Student: What is the starting design, and how does it sit on its target?

The target is superoxide dismutase: MYFEPTKFEHLLGTPGFSDQILKNHFTLYQGYVANTNKLVEKIIALSDSKQTATLEFAELKHRLGWEFNGMRLHELYFQNLSKNPVPPDENSALYKKITAQYGSLKEFEEYFRATAAMRGIGWAVSYYDKQSDFIFTCWINEHDVGHLTGCVPILVADVFEHAYLTDYGLKRADYLDSFFKAIGWKAVEQRFAP

The starting binder is a 90-residue minibinder: MSNSKFISFEELKRRRKEIVAKIVEYFKNGNDDEELLKSYLDELVDLGEDQGFSTSEFYLALDKILHEVSQAGVDALEVYNRIMKIISKR

Structure prediction before any mutation:
Amino acid sequence: MYFEPTKFEHLLGTPGFSDQILKNHFTLYQGYVANTNKLVEKIIALSDSKQTATLEFAELKHRLGWEFNGMRLHELYFQNLSKNPVPPDENSALYKKITAQYGSLKEFEEYFRATAAMRGIGWAVSYYDKQSDFIFTCWINEHDVGHLTGCVPILVADVFEHAYLTDYGLKRADYLDSFFKAIGWKAVEQRFAP
Amino acid sequence: MSNSKFISFEELKRRRKEIVAKIVEYFKNGNDDEELLKSYLDELVDLGEDQGFSTSEFYLALDKILHEVSQAGVDALEVYNRIMKIISKR
């Protein structure tokens, strides 16, 4: 197989996230990994048998991006959570960039939250674009629409109902409060580093 | 024996949309016919399994159902609990 599922059981006990919602979410993530592997295998087999002009090949190609992004976005999301979160390092390059661009960490978080509160099913993602030296925060519809080409995703929040409903009901804002408290800023700082 | 065959991505999306709409309408009307709900859920799960993407297809449909019933003022947590109770018995 081309991709192995990353283990995230170290996140069990994260304040603001029940063990049950996390376990269900890990199961969904593992499904994206399995589907991505299956798609790659099917596409290669069709290519090896010279069936690249078929409807099946084209439709599997269309689906590949969606399943792959489902896998990677969940990995990024879990990797930027921490069971024992600490305040961001005020001396980090990331903290300095955020304060220069947004005025403060609080103002950045308010901007990220505004994006994460948008109506729909998807993700809020902050990207770093090295060319412009700018942090963009974007809504990603489902797994595949809105990604910034060539930019590095640095902070990822899952805002599908499966990420919060059983803990928070309709109160996405309360989920986002818990998400911000649980950010593993070390992971975000490492992603920002050129 | 006819097994599941590959359908286009557009046909898959159309069928998922139809089944999701039935389930959303079921909950909006306060329907309590558990056998009917089970038949809709079986159709939804079978659609994803026939295409080989059962987990991701099911959760996408579930999130769409929950989002739409929430927009209609239905208790989405109760909808989730009823659906998952049936699914857990499959």

Tutor: Its helix 3 runs from target Tyr32 and Asn35, past Trp66, to Ile121 and His162. Helix 4 meets target Leu165 and Thr166, while the binder's N-terminal stretch lies against target Glu56 and Glu59. All structures and binding outcomes here are predictions from modelling, not measurements.

Student: Binder Phe9 makes a backbone hydrogen bond to target Glu59, and binder Leu60 rests on target Trp66 and Glu142. What is the expected outcome of p.Phe9Leu/p.Leu60Glu?

Tutor: Probably greatly diminished binding. Leu9 keeps its bond and reaches target His62, but Glu60 puts negative charge beside target Glu142. Repulsion is plausible, though the two mutations cannot be separated.

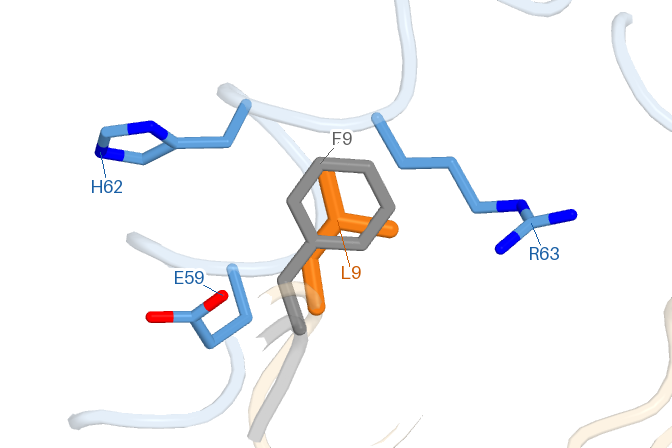
p.Phe9Leu near target Glu59, His62 and Arg63, with the old side chain gray, the new one orange and target residues blue. The close-ups each come from a single predicted structure, whose polar contacts are dashed; the text counts only contacts that most of the models share.

Student: Binder Ser56 touches target Tyr32 and Trp66 and hydrogen-bonds to Asn35 and Glu67. How would you classify p.Ser56Thr?

Tutor: Strongly enhancing, by prediction, so it becomes the incumbent, the design to beat. Thr56 retains both bonds and adds packing against target Gly31 and Glu67. Its extra methyl likely fills space without sacrificing the hydroxyl.

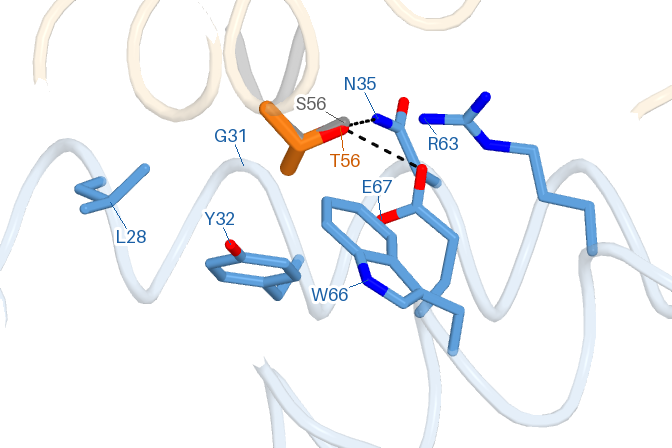
p.Ser56Thr among target Gly31, Tyr32, Asn35, Trp66 and Glu67.

Student: Binder His67 lies against target Arg119 and Ile121, hydrogen-bonding to Glu161 and the Gly120 backbone. Could you help me understand p.His67Tyr?

Tutor: Predicted recognition looks essentially the same, so the incumbent stays. Tyr67 loses the Glu161 bond and Arg119 contact but keeps the Gly120 bond and remaining packing. Either ring apparently fits.

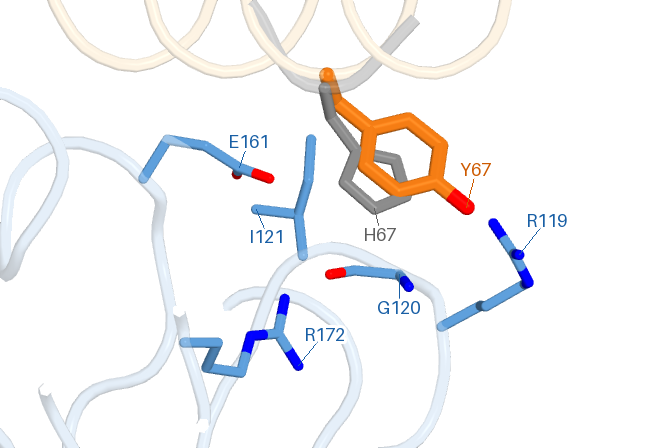
p.His67Tyr beside target Arg119, Gly120, Ile121 and Glu161.

Student: Binder Ser70 only grazes target Leu170. Can p.Ser70Gly be regarded as beneficial?

Tutor: No, it is predicted to be inconsequential and is not kept. Gly70 is just as peripheral, suggesting the serine contributes little.

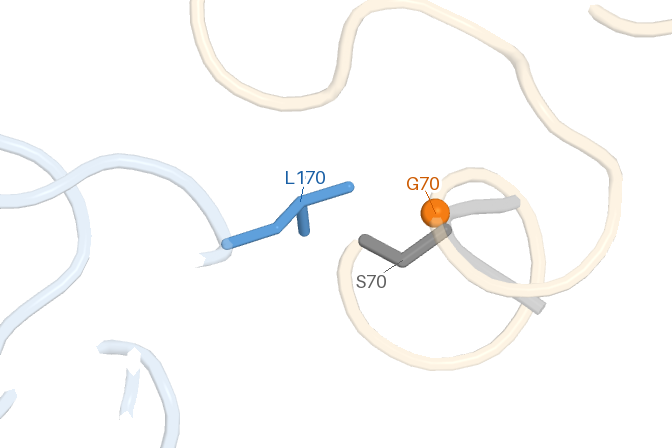
p.Ser70Gly near target Leu170.

Student: Binder Thr56 bonds to target Asn35 and Glu67, and binder Gln71 touches target Arg119. Verdict on p.Thr56Asn/p.Gln71Met?

Tutor: Highly detrimental in the model. Met71 still touches Arg119, but Asn56 loses both bonds and retains only target Tyr32. The amide probably fits poorly where a small hydroxyl fits well, although Met71 may contribute.

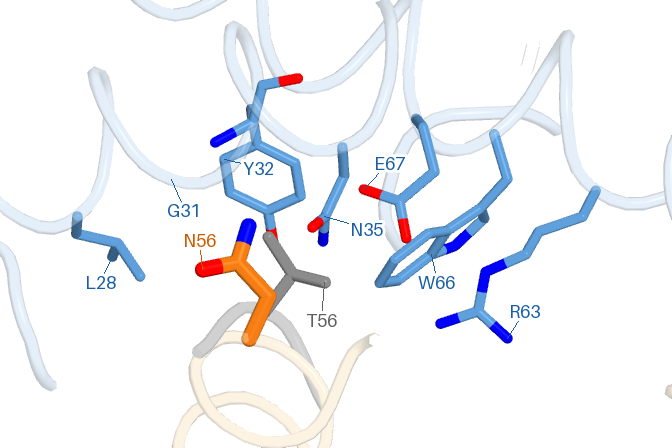
p.Thr56Asn among target Tyr32, Asn35, Trp66 and Glu67.

Student: Binder Ala76, in helix 4, contacts target Leu165. What does p.Ala76Pro do to affinity?

Tutor: Nothing meaningful; predicted affinity holds steady, and alanine stays. Pro76 also reaches target Leu170, but this extra nonpolar contact brings no evident benefit.

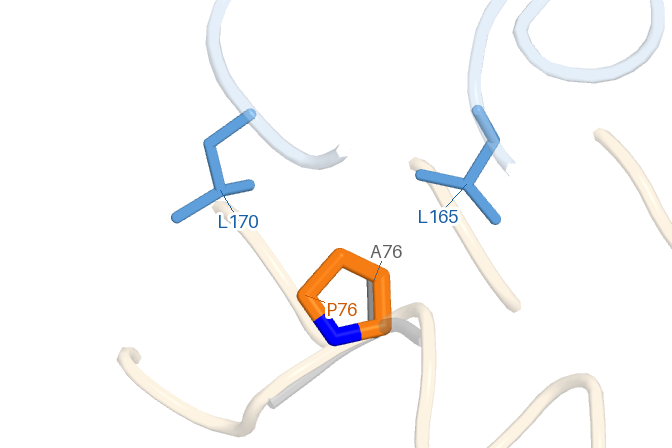
p.Ala76Pro beside target Leu165 and Leu170.

Student: Binder Ile7 brushes target Glu59, and binder Leu60 meets target Trp66 and Glu142. What should we expect from p.Ile7Met/p.Leu60Ala?

Tutor: Probably diminished binding. Met7 has no lasting contact, and Ala60 reaches only Trp66. Both replacements of Leu60 accompany losses, suggesting a need for nonpolar bulk, but neither comes alone.

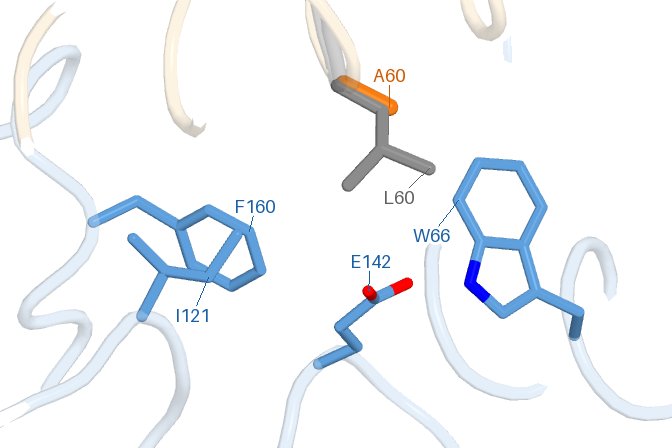
p.Leu60Ala near target Trp66, Ile121, Glu142 and Phe160.

Student: Binder Leu66 leans on target Glu161 and Leu165. Is p.Leu66Gly enhancing, neutral or detrimental?

Tutor: Neutral in the prediction, leaving the incumbent in place. Gly66 gives up both contacts, and binder His67 loses its bond to target Gly120. These interactions seem dispensable.

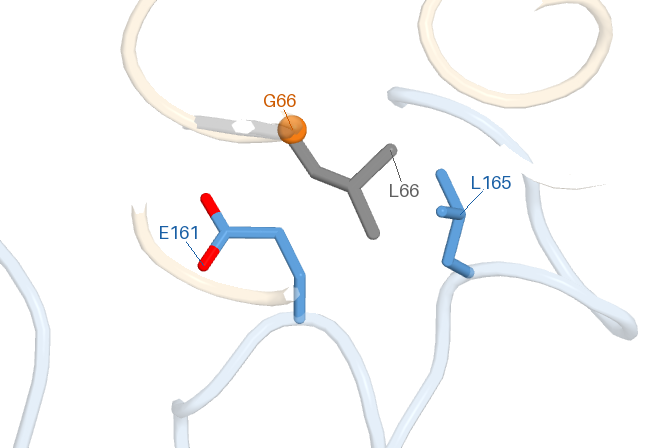
p.Leu66Gly beside target Glu161 and Leu165.

Student: Binder Leu12 skims target Arg63, with which binder Glu57 forms a salt bridge. How does p.Leu12Ile/p.Glu57Asn affect recognition?

Tutor: Modelled recognition suffers. Ile12 loses contact, and Asn57 offers Arg63 a neutral hydrogen bond. Losing the charge pairing may explain this, though Ile12 could matter too.

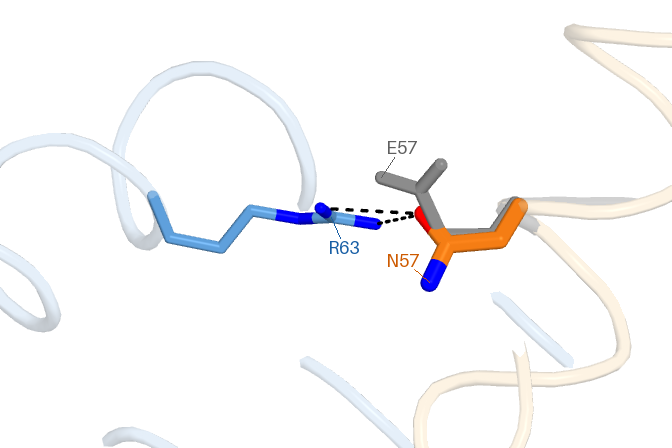
p.Glu57Asn facing target Arg63.

Student: Binder Ser8, in a loop, lightly touches target Glu59. Is p.Ser8Ala beneficial for engagement?

Tutor: No, it is predicted to be detrimental. Ala8 touches Glu59 just as lightly, so local contacts do not explain it. Binder Thr55 and Thr56 lose contact with target Gly31, perhaps reflecting a shifted pose.

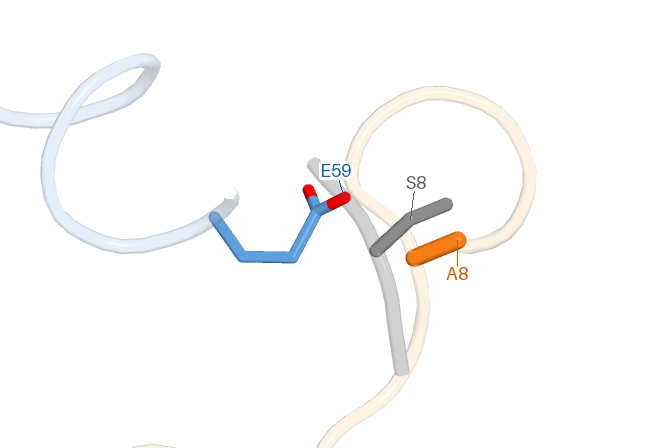
p.Ser8Ala near target Glu59.

Student: Binder Phe53 nestles against target Asn35, Leu39 and Arg63. Verdict on p.Phe53Ile?

Tutor: Detrimental, as computed. Ile53 no longer reaches Leu39, and binder Glu57 loses packing against Arg63. The broad aromatic ring probably spans this patch better than a shorter, branched chain.

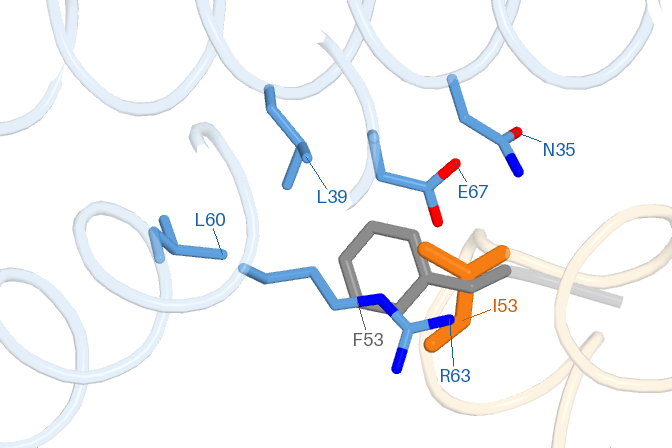
p.Phe53Ile among target Asn35, Leu39, Leu60 and Arg63.

Student: Binder Glu57 pairs with target Arg63, while binder Asp63 touches target Phe160 and bonds to His162, near negative Glu161. What does p.Glu57Leu/p.Asp63Asn do to affinity?

Tutor: It sharply lowers predicted affinity. Asn63 keeps the His162 bonds, removes the like-charge pairing and gains contacts with target Ile121 and the Glu161 backbone. Leu57 loses Arg63 entirely, making it the likelier, though unproven, cause.

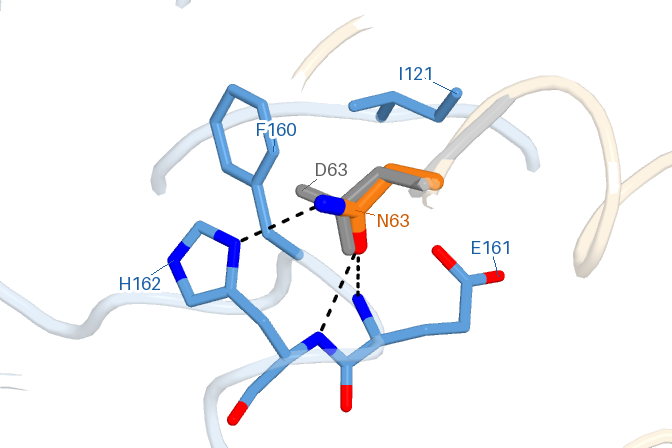
p.Asp63Asn beside target Ile121, Phe160, Glu161 and His162.

Student: With binder Glu57 bridging to target Arg63 and binder Ala76 on target Leu165, what is expected of p.Glu57Pro/p.Ala76Arg?

Tutor: Probably much weaker binding. The model cannot place this binder reliably, so its contacts are unknown. Proline removes the charge and might distort helix 3, while arginine might crowd a nonpolar patch.

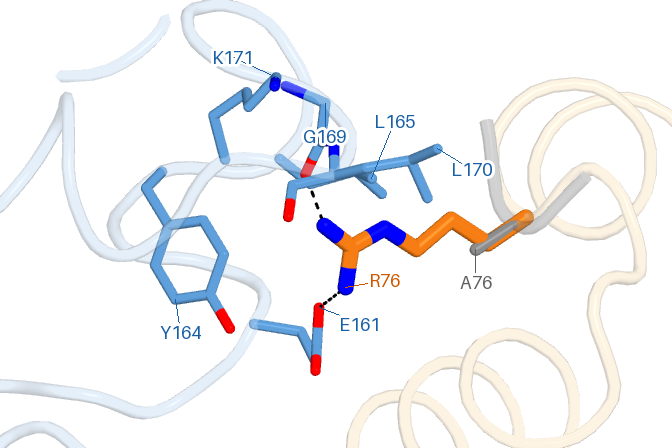
p.Ala76Arg with target Glu161, Leu165 and Leu170.

Student: Binder Tyr80 covers target Leu165 and Thr166, and binder Glu57 still pairs with target Arg63. How would you classify p.Glu57Leu/p.Tyr80Phe?

Tutor: Strongly detrimental, by prediction. Phe80 preserves both contacts, while Leu57 touches Arg63 but cannot form a salt bridge. Every design lacking Glu57 fares worse, which implicates its charge, although each carries a second mutation.

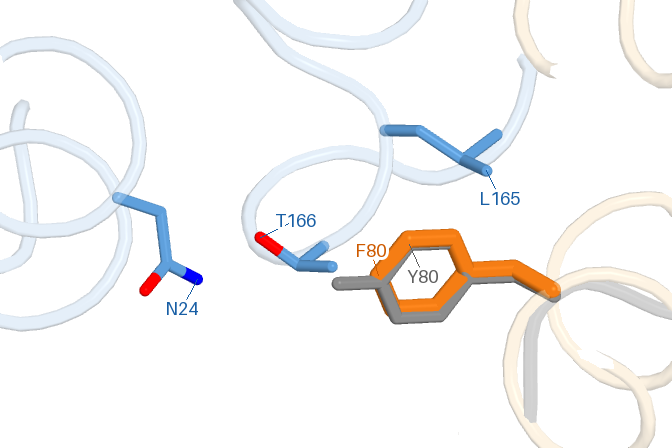
p.Tyr80Phe near target Asn24, Leu165 and Thr166.

Student: Binder Ser54, in a loop, has no stable target contact, and binder Gln71 touches target Arg119. How does p.Ser54Pro/p.Gln71Glu affect recognition?

Tutor: Predicted recognition improves, giving a new incumbent. The Pro54 backbone hydrogen-bonds to target Asn35, and Glu71 forms a salt bridge with Arg119. A stiffer loop, complementary charge or both could be responsible.

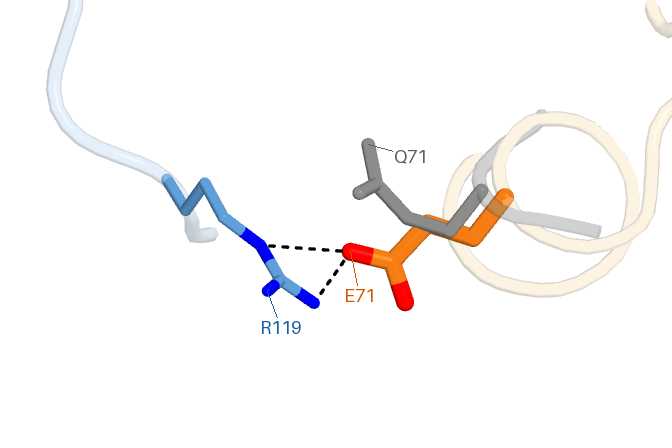
p.Gln71Glu facing target Arg119.

Student: Which design is best overall?

Tutor: The one carrying p.Ser54Pro/p.Ser56Thr/p.Gln71Glu, predicted to bind far better than the start, with a confidently modelled interface.

Its sequence is: MSNSKFISFEELKRRRKEIVAKIVEYFKNGNDDEELLKSYLDELVDLGEDQGFPTTEFYLALDKILHEVSEAGVDALEVYNRIMKIISKR

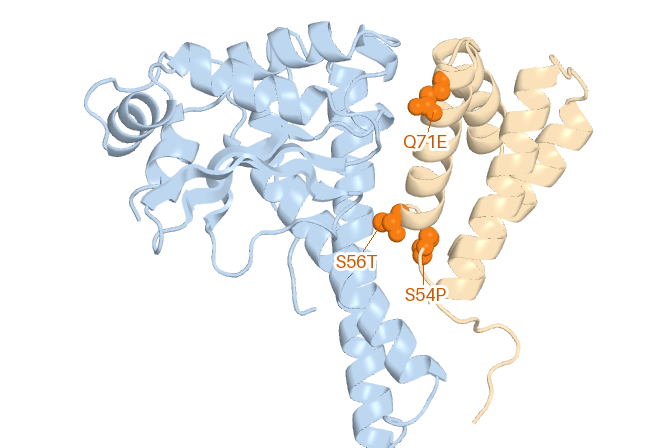
The final complex, with the target pale blue, the binder pale orange and side chains differing from the start as orange spheres.

Student: So what does this target want from a binder?

Tutor: The predictions most clearly favor threonine at binder position 56, bonding to target Asn35 and Glu67 while filling the space by Gly31. They also favor aromatic Phe53 against target Leu39, and Ser8 for less obvious reasons.

Paired mutations suggest a bulky nonpolar residue at binder position 60 against target Trp66, an acid at 57 facing target Arg63, and Pro54 together with Glu71, which faces target Arg119. Binder positions 66, 67, 70 and 76 tolerate their single substitutions without gain.

The predictions argue for avoiding an amide at binder position 56, a smaller side chain at 53 or 60, loss of the charge at 57, and an acid at 60 beside target Glu142.